# Fitting a nanobody to a winged helix-turn-helix regulator

A protein surface that mixes hydrocarbon, charged side chains and exposed backbone poses a problem of balance. A binder must cover the nonpolar parts while giving any polar group it buries a substitute for water. Here such a surface was formed by helices, a loop and a strand of a winged helix-turn-helix transcriptional regulator from Cohaesibacter. All structures and binding effects below were inferred by computation rather than observed.

Target sequence: MSNVDKVMSALSKRVRRDVMRLLADGGEHRLFELMDKLDIPQSNMSRHLKKLKLAGLVQDERDGQSVRFRISSALGKKEVTFLKAVLALSENHSGGKE

Starting nanobody (VHH): EVQLLESGGGLVQPGGSLRLSCAASGRTSIISAMGWFRQAPGKGREFVATIGWSSGRTYYGDSVKGRFTISRDNSKNTAYLQMNSLRAEDTAVYYCAAQIIALDQYDSPEGYDYWGQGTQVTVSS

Folding the sequences together gives this model.
Amino acid sequence: MSNVDKVMSALSKRVRRDVMRLLADGGEHRLFELMDKLDIPQSNMSRHLKKLKLAGLVQDERDGQSVRFRISSALGKKEVTFLKAVLALSENHSGGKE
Amino acid sequence: EVQLLESGGGLVQPGGSLRLSCAASGRTSIISAMGWFRQAPGKGREFVATIGWSSGRTYYGDSVKGRFTISRDNSKNTAYLQMNSLRAEDTAVYYCAAQIIALDQYDSPEGYDYWGQGTQVTVSS
Repeated sequence: MSNVDKVMSALSKRVRRDVMRLLADGGEHRLFELMDKLDIPQSNMSRHLKKLKLAGLVQDERDGQSVRFRISSALGKKEVTFLKAVLALSENHSGGKE
Repeated sequence: EVQLLESGGGLVQPGGSLRLSCAASGRTSIISAMGWFRQAPGKGREFVATIGWSSGRTYYGDSVKGRFTISRDNSKNTAYLQMNSLRAEDTAVYYCAAQIIALDQYDSPEGYDYWGQGTQVTVSS
């Protein structure tokens, strides 16, 4: 599967776009924080984060004893531009962040 | 789309203070950071400050660090720039800008997706 196909597939589900929206603040977020904000179970969240990581959109950051998630610092300019467009098109997304 | 509207510019004496406001309207839920750039006559746009919308994390340009403070009020979709100890070299048009993704390029105009029309700040004795 090409890199663009991985990115397209990863962003095809609303829940994964909602995760990216939460990470768009440039910060690091714990698994339980993401679970709580999106109201989904741990196993589901872990699966979505894995798909985002395999697409190169998300990375882990170790902070002592905990693992935090952020948007990958390795994204190229074209990938960032595409992600911005996808997030801008996700107009109903605001309801998912409450 | 997102619209940004600056206010609070004007004429002030050296050593004085001004507070700029930037009100965001439209699809404001996509904003992850808001910041300020300024452009003096004959110069490019210079990074002034930015603030992460949900995190509150701030970054400042070297020339304003310690004198300017950026803040936001999420309930009003508004960012503020408190400018203290103003100097003649702070004279510029100040532009509000917003990022969809608050990542690298926070100090470059290319990292910003929406822009206001600008407000004039003039520091003159």

Numbering is sequential along each chain and follows no antibody scheme.

In the starting binder's CDR1 loop, Arg27 and Ser32 hydrogen-bonded to the target backbone at Ala88 and Ala24, respectively. In CDR3, Ile101 lay against target Ala24, Leu83, Lys84 and Leu87, while Asp113 formed a salt bridge with that lysine. Each trial changed the best design so far, called the incumbent.

## Trial 1: R27Y, S55T, I101Y and A102V

These changes, placed in the starting design, were predicted to be strongly unfavorable to binding. They enlarged binder Ile101 and Ala102, removed the hydrogen-bonding Arg27 and altered Ser55 in CDR2, which had no lasting contact. The variant could not be placed reliably, and no single change could be blamed.

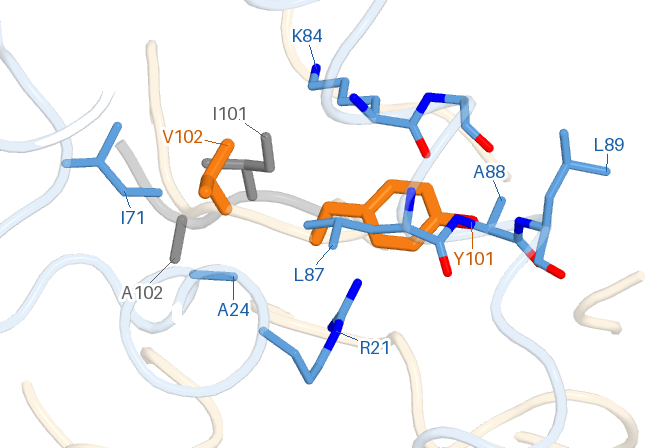
I101Y and A102V overlaid on the earlier pose near target Ala24, Lys84 and Leu87, with old side chains gray, new ones orange and target residues blue. Here and below, any dashes link polar atoms that lie close in one sampled model; the description keeps to bonds found in a majority of the models.

## Trial 2: S32D

The S32D variant, set against the incumbent, was a far weaker predicted binder. Serine can donate a hydrogen bond to the backbone of target Ala24, whereas charged aspartate cannot. That loss, perhaps with repulsion from target Asp25, may explain why no convincing complex emerged.

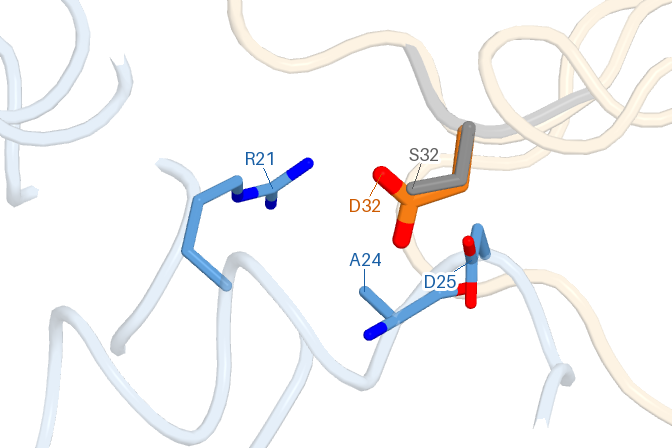
S32D overlaid on the earlier pose beside target Arg21, Ala24 and Asp25.

## Trial 3: R27W and I101G

After R27W and I101G, the nanobody was expected to bind far more loosely. Tryptophan replaced the arginine that reached target Ala88, and glycine removed the side chain covering target Leu83 and Leu87. Either could have left the binding geometry unresolved.

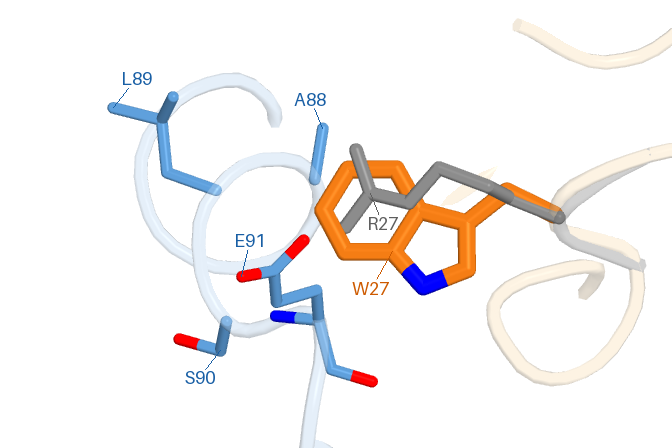
R27W overlaid on the earlier pose near target Ala88 and Glu91.

## Trial 4: I100H and G111L

In the incumbent, I100H with G111L appeared unfavorable to predicted binding. Binder Ile100 had rested against target Lys84, which Gly111 only grazed. Polar histidine may suit the lysine's hydrocarbon stem less well, but the new placement was uncertain and the changes were not separated.

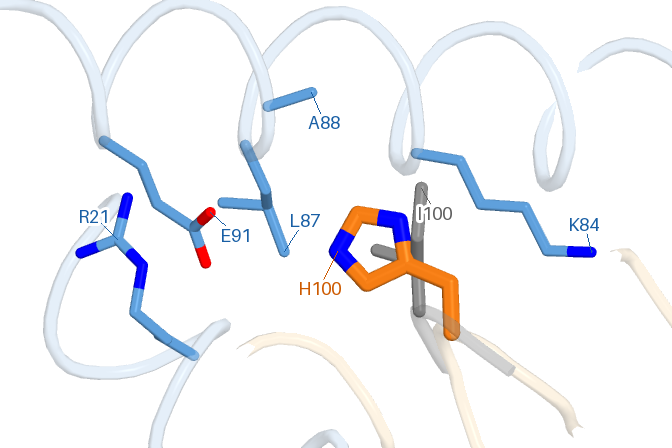
I100H near target Lys84, Leu87 and Ala88.

## Trial 5: I101W

The I101W variant was computed to be a weaker binder than the incumbent. Isoleucine had fitted between target Ala24 and the helix bearing Leu83 and Leu87. An indole ring may be too bulky there, although no dependable structure showed this.

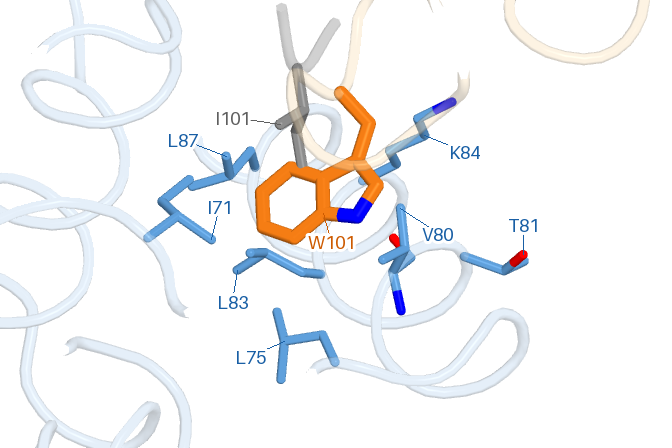
I101W overlaid on the earlier pose among target Val80, Leu83, Lys84 and Leu87.

## Trial 6: R27E

After R27E, the nanobody was predicted to bind more loosely. Its position became uncertain, but chemistry suggested a cause: glutamate cannot donate arginine's hydrogen bond to the backbone of target Ala88, and it might repel target Glu91.

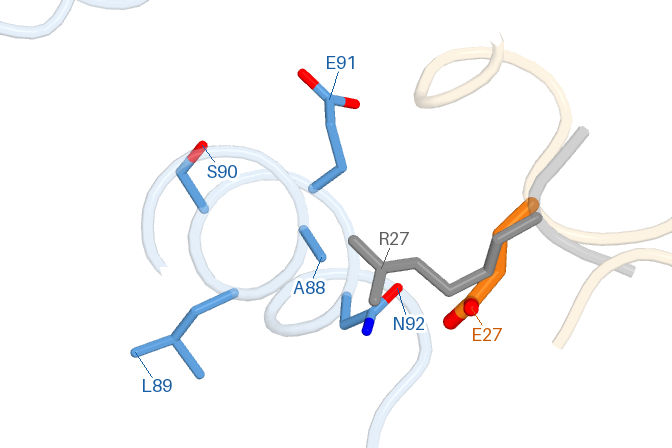
R27E near target Ala88, Glu91 and Asn92.

## Trial 7: S29F and G111L

Together, S29F and G111L were predicted to be strongly favorable to binding. In CDR1, Ser29 had only brushed target Arg21, whereas Phe29 lay against Arg21, Glu91 and Asn92, its ring plausibly covering their side-chain carbons. In CDR3, Leu111 gained a hydrogen bond from its backbone to target Lys84. Their separate contributions were unknown, and both were carried into the new incumbent.

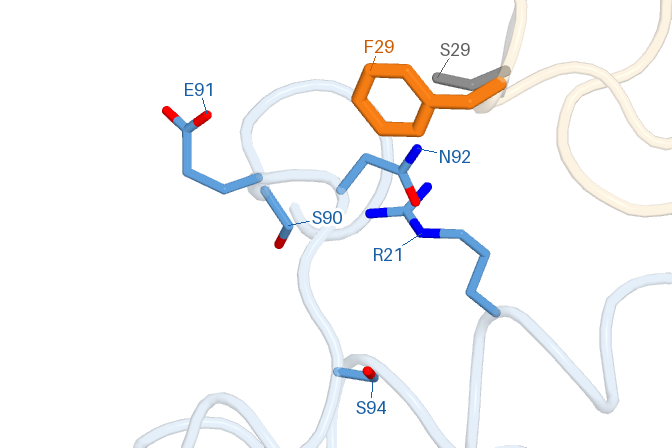
S29F beside target Arg21, Glu91 and Asn92.

## Trial 8: I101V

Set against the new incumbent, the I101V variant was a weaker predicted binder. The shorter valine kept target Leu83 and Lys84 and gained Val80, but lost Ala24 and Leu87. New contacts from binder Ser32 and Ser54 around target Asp25 apparently did not compensate.

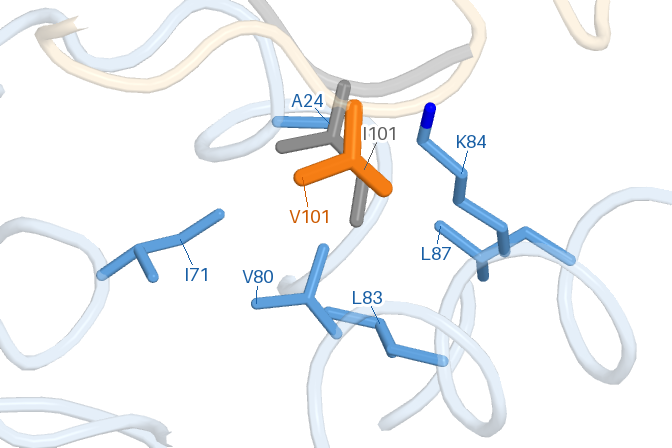
I101V among target Ala24, Val80, Leu83, Lys84 and Leu87.

## Trial 9: F29M, S32E, L103I and Y114L

After these changes, the nanobody was expected to bind much more loosely. Binder Leu103 and Tyr114 had made only glancing contacts, so losing the Phe29 ring or the Ser32 hydroxyl seemed the likelier cause. With no credible arrangement of the complex, this remained conjecture.

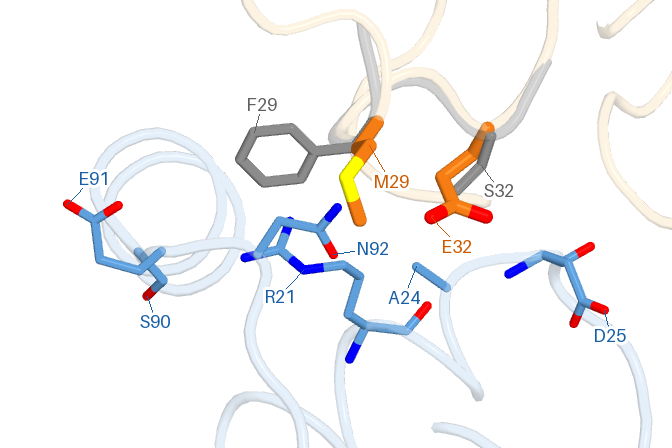
F29M and S32E overlaid on the earlier pose near target Arg21, Ala24, Asp25 and Glu91.

## Trial 10: I100T and I101L

Placed in the incumbent, I100T and I101L were computed to be strongly unfavorable to binding. Thr100 scarcely reached target Lys84, and Leu101 exchanged target Leu87 for Val80. Despite gains around target Leu22 and Asp25, binder Leu111 lost its hydrogen bond to Lys84 and Ile30 lost its contact with Ala88. The hold on that target helix seemed to depend on side-chain shape as well as hydrophobicity.

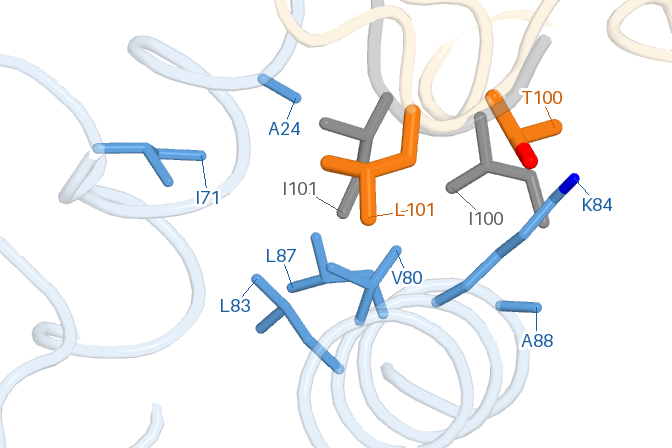
I100T and I101L near target Val80, Lys84, Leu87 and Ala88.

## Trial 11: S32K and D104E

The variant with S32K and D104E was a far weaker predicted binder than the incumbent. Lys32 touched target Ala24 and Asp25 but lacked serine's hydrogen bond. The nanobody shifted, losing the bonds from Arg27 to the target backbone and the contact of Phe29 with target Arg21. New salt bridges, from Glu104 to target Arg70 and from Arg27 to target Glu91, evidently did not repay these losses.

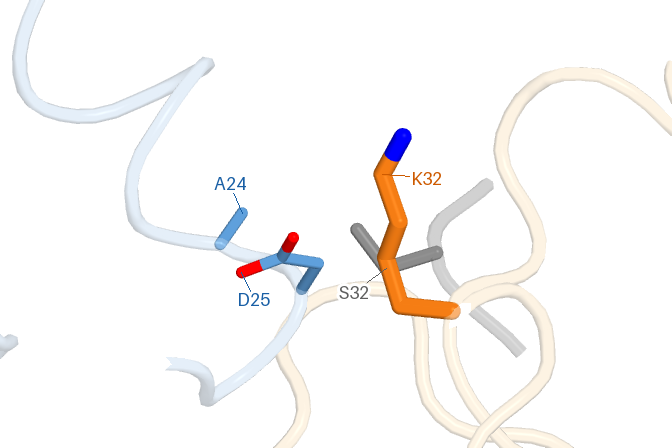
S32K beside target Ala24 and Asp25.

## Trial 12: R27E and I100K

After R27E and I100K, predicted binding was far looser. Arg27 had bonded to the backbone of target Ala88 and Ser90, and glutamate had already fared poorly in its place. Lys100 may have added repulsion from target Lys84, though the complex was too uncertain to tell.

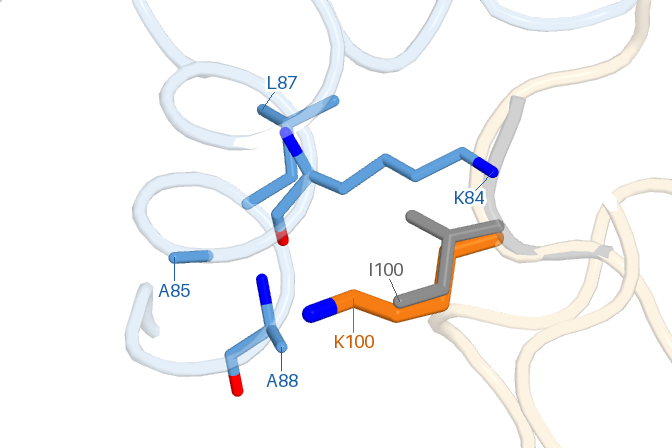
I100K overlaid on the earlier pose near target Lys84 and Leu87.

## Trial 13: R27N and I101H

In the incumbent, R27N with I101H appeared strongly unfavorable to modelled binding. No trustworthy placement was found. Asparagine may be too short to reach the target backbone as arginine did, and histidine too polar for the patch around target Leu83.

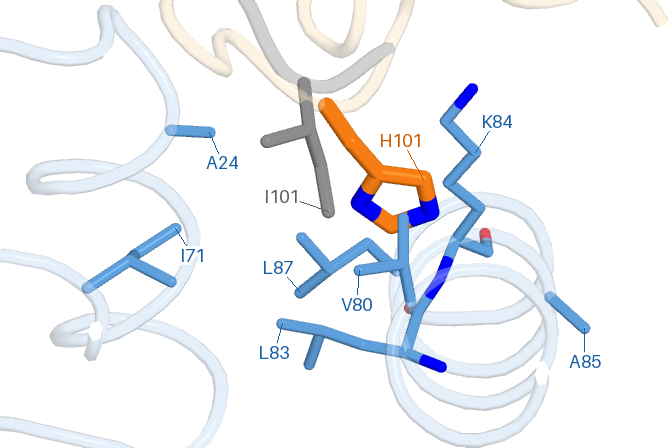
I101H overlaid on the earlier pose among target Ala24, Leu83, Lys84 and Leu87.

## Trial 14: A102L

The A102L variant and the incumbent were predicted to be roughly equivalent binders. Both residues touched target Asp25 and made a backbone-to-backbone hydrogen bond with target Ala24, so the extra carbons seemed to add little. The incumbent was retained.

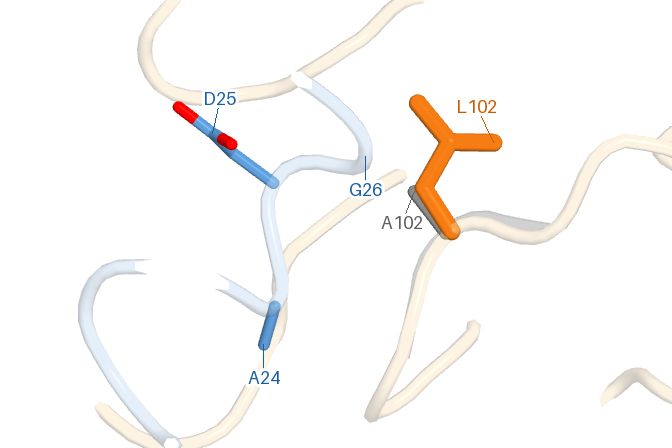
A102L beside target Ala24, Asp25 and Gly26.

## Trial 15: R27S and F29W

After R27S and F29W, the nanobody was expected to bind more loosely. Ser27 made no persistent contact, forfeiting the bonds to target Ala88 and Ser90. Trp29 kept target Glu91 and Asn92 but lost Arg21. Either loss could have contributed.

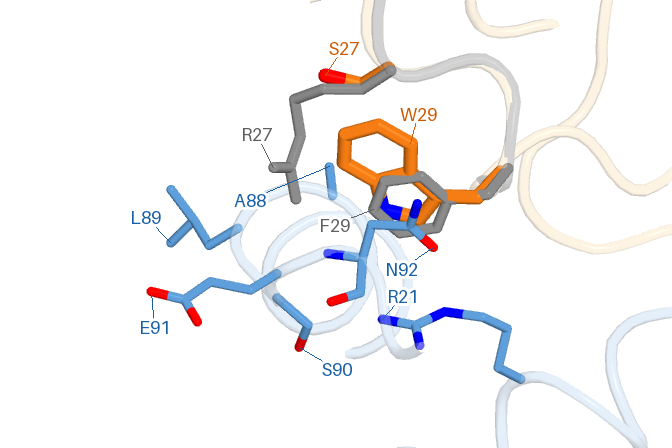
R27S and F29W near target Arg21, Ala88, Glu91 and Asn92.

## Trial 16: W53R, S54H, Q99A and A102L

Placed together in the incumbent, these changes were predicted to favor binding. CDR2 now engaged target Asp25 through the backbones of Arg53, His54 and Ser55, a sensible pairing because backbone amides donate hydrogen bonds well to a carboxylate. His54 also lay against target Leu22, and Ser32 gained a bond to the Asp25 backbone.

In CDR3, Leu102 added a backbone bond with target Gly26, Ala99 made no lasting contact, and Ile101 no longer rested on target Ala24. No single change could be credited, and all four were carried forward.

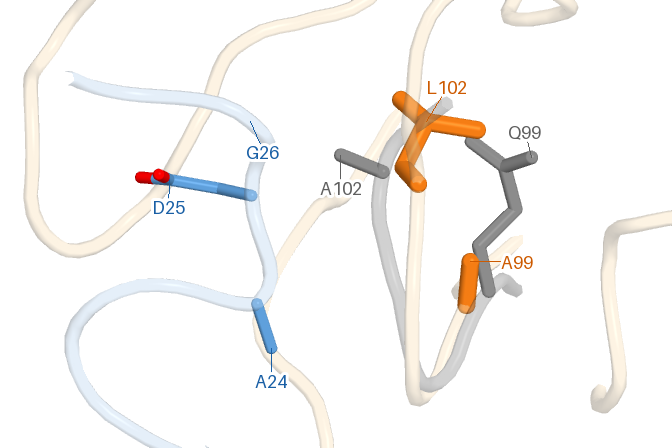
A102L and Q99A shown with target Ala24, Asp25 and Gly26.

## Trial 17: S32Y, G52D, I101R and D104E

This variant, set against the new incumbent, was a far weaker predicted binder. It had no well-defined placement, and several causes were plausible. Tyr32 could crowd the target loop, Asp52 could repel target Asp25, and Arg101 brought charge to a largely nonpolar patch. The role of Glu104, near target Arg70, was unclear.

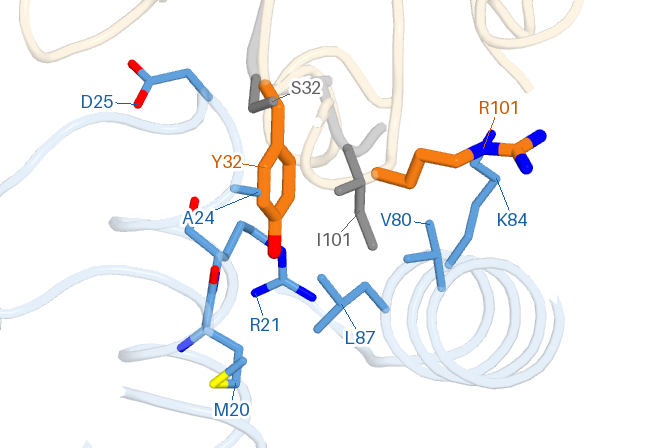
I101R and S32Y overlaid on the earlier pose near target Ala24, Asp25, Val80 and Lys84.

## Trial 18: I101V

After I101V, the nanobody was predicted to bind more tightly, and the change was kept. Valine retained target Val80, Leu83 and Lys84 and lost Leu87, which did not explain the gain. The same change had been unfavorable in trial 8, where it also cost the contact with target Ala24. That contact was now already absent, so the remodelled surroundings may have altered what suited this position.

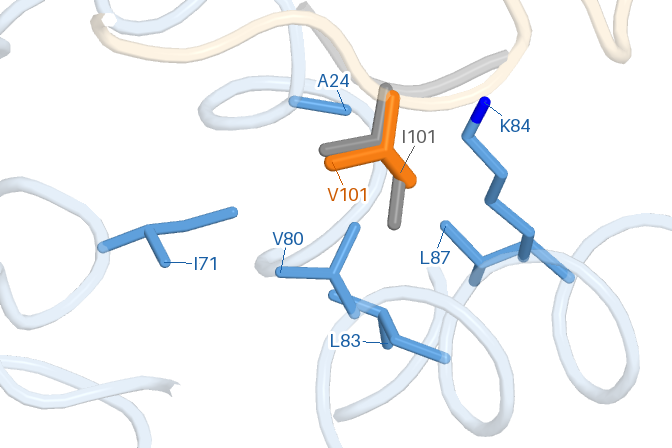
I101V among target Val80, Leu83, Lys84 and Leu87.

## The resulting design: S29F, W53R, S54H, Q99A, I101V, A102L and G111L

The best design overall came from trial 18. It had a confidently modelled interface and was predicted to bind far better than the starting nanobody.

Final sequence: EVQLLESGGGLVQPGGSLRLSCAASGRTFIISAMGWFRQAPGKGREFVATIGRHSGRTYYGDSVKGRFTISRDNSKNTAYLQMNSLRAEDTAVYYCAAAIVLLDQYDSPELYDYWGQGTQVTVSS

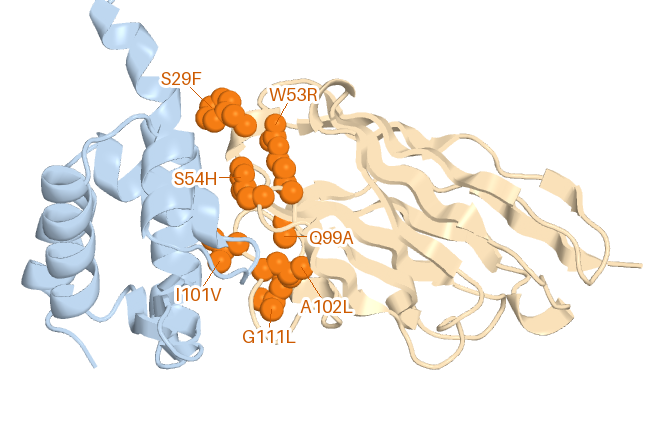
The whole final complex, with the target pale blue, the binder pale orange and side chains that differ from the start as orange spheres.

## What this target wants from a binder

In CDR1, the predictions favored a long hydrogen-bond donor, Arg27, and a small one, Ser32, each reaching the target backbone. Between them, the best designs carried Phe29 against target Arg21 and Glu91. Around target Asp25, they relied largely on backbone hydrogen bonds from binder positions 53 to 55 and 102.

In CDR3, the predictions favored branched aliphatic side chains against the target helix from Val80 to Leu87: isoleucine at 100, and isoleucine or valine at 101 according to context. Binder Asp113 and the Leu111 backbone supplied polar partners for target Lys84.

The predictions argued against acidic residues at binder positions 27 and 32 and tryptophan at 101. Less directly, since other changes accompanied them, they also disfavored large residues at 32, polar ones at 100, and glycine, leucine or polar residues at 101.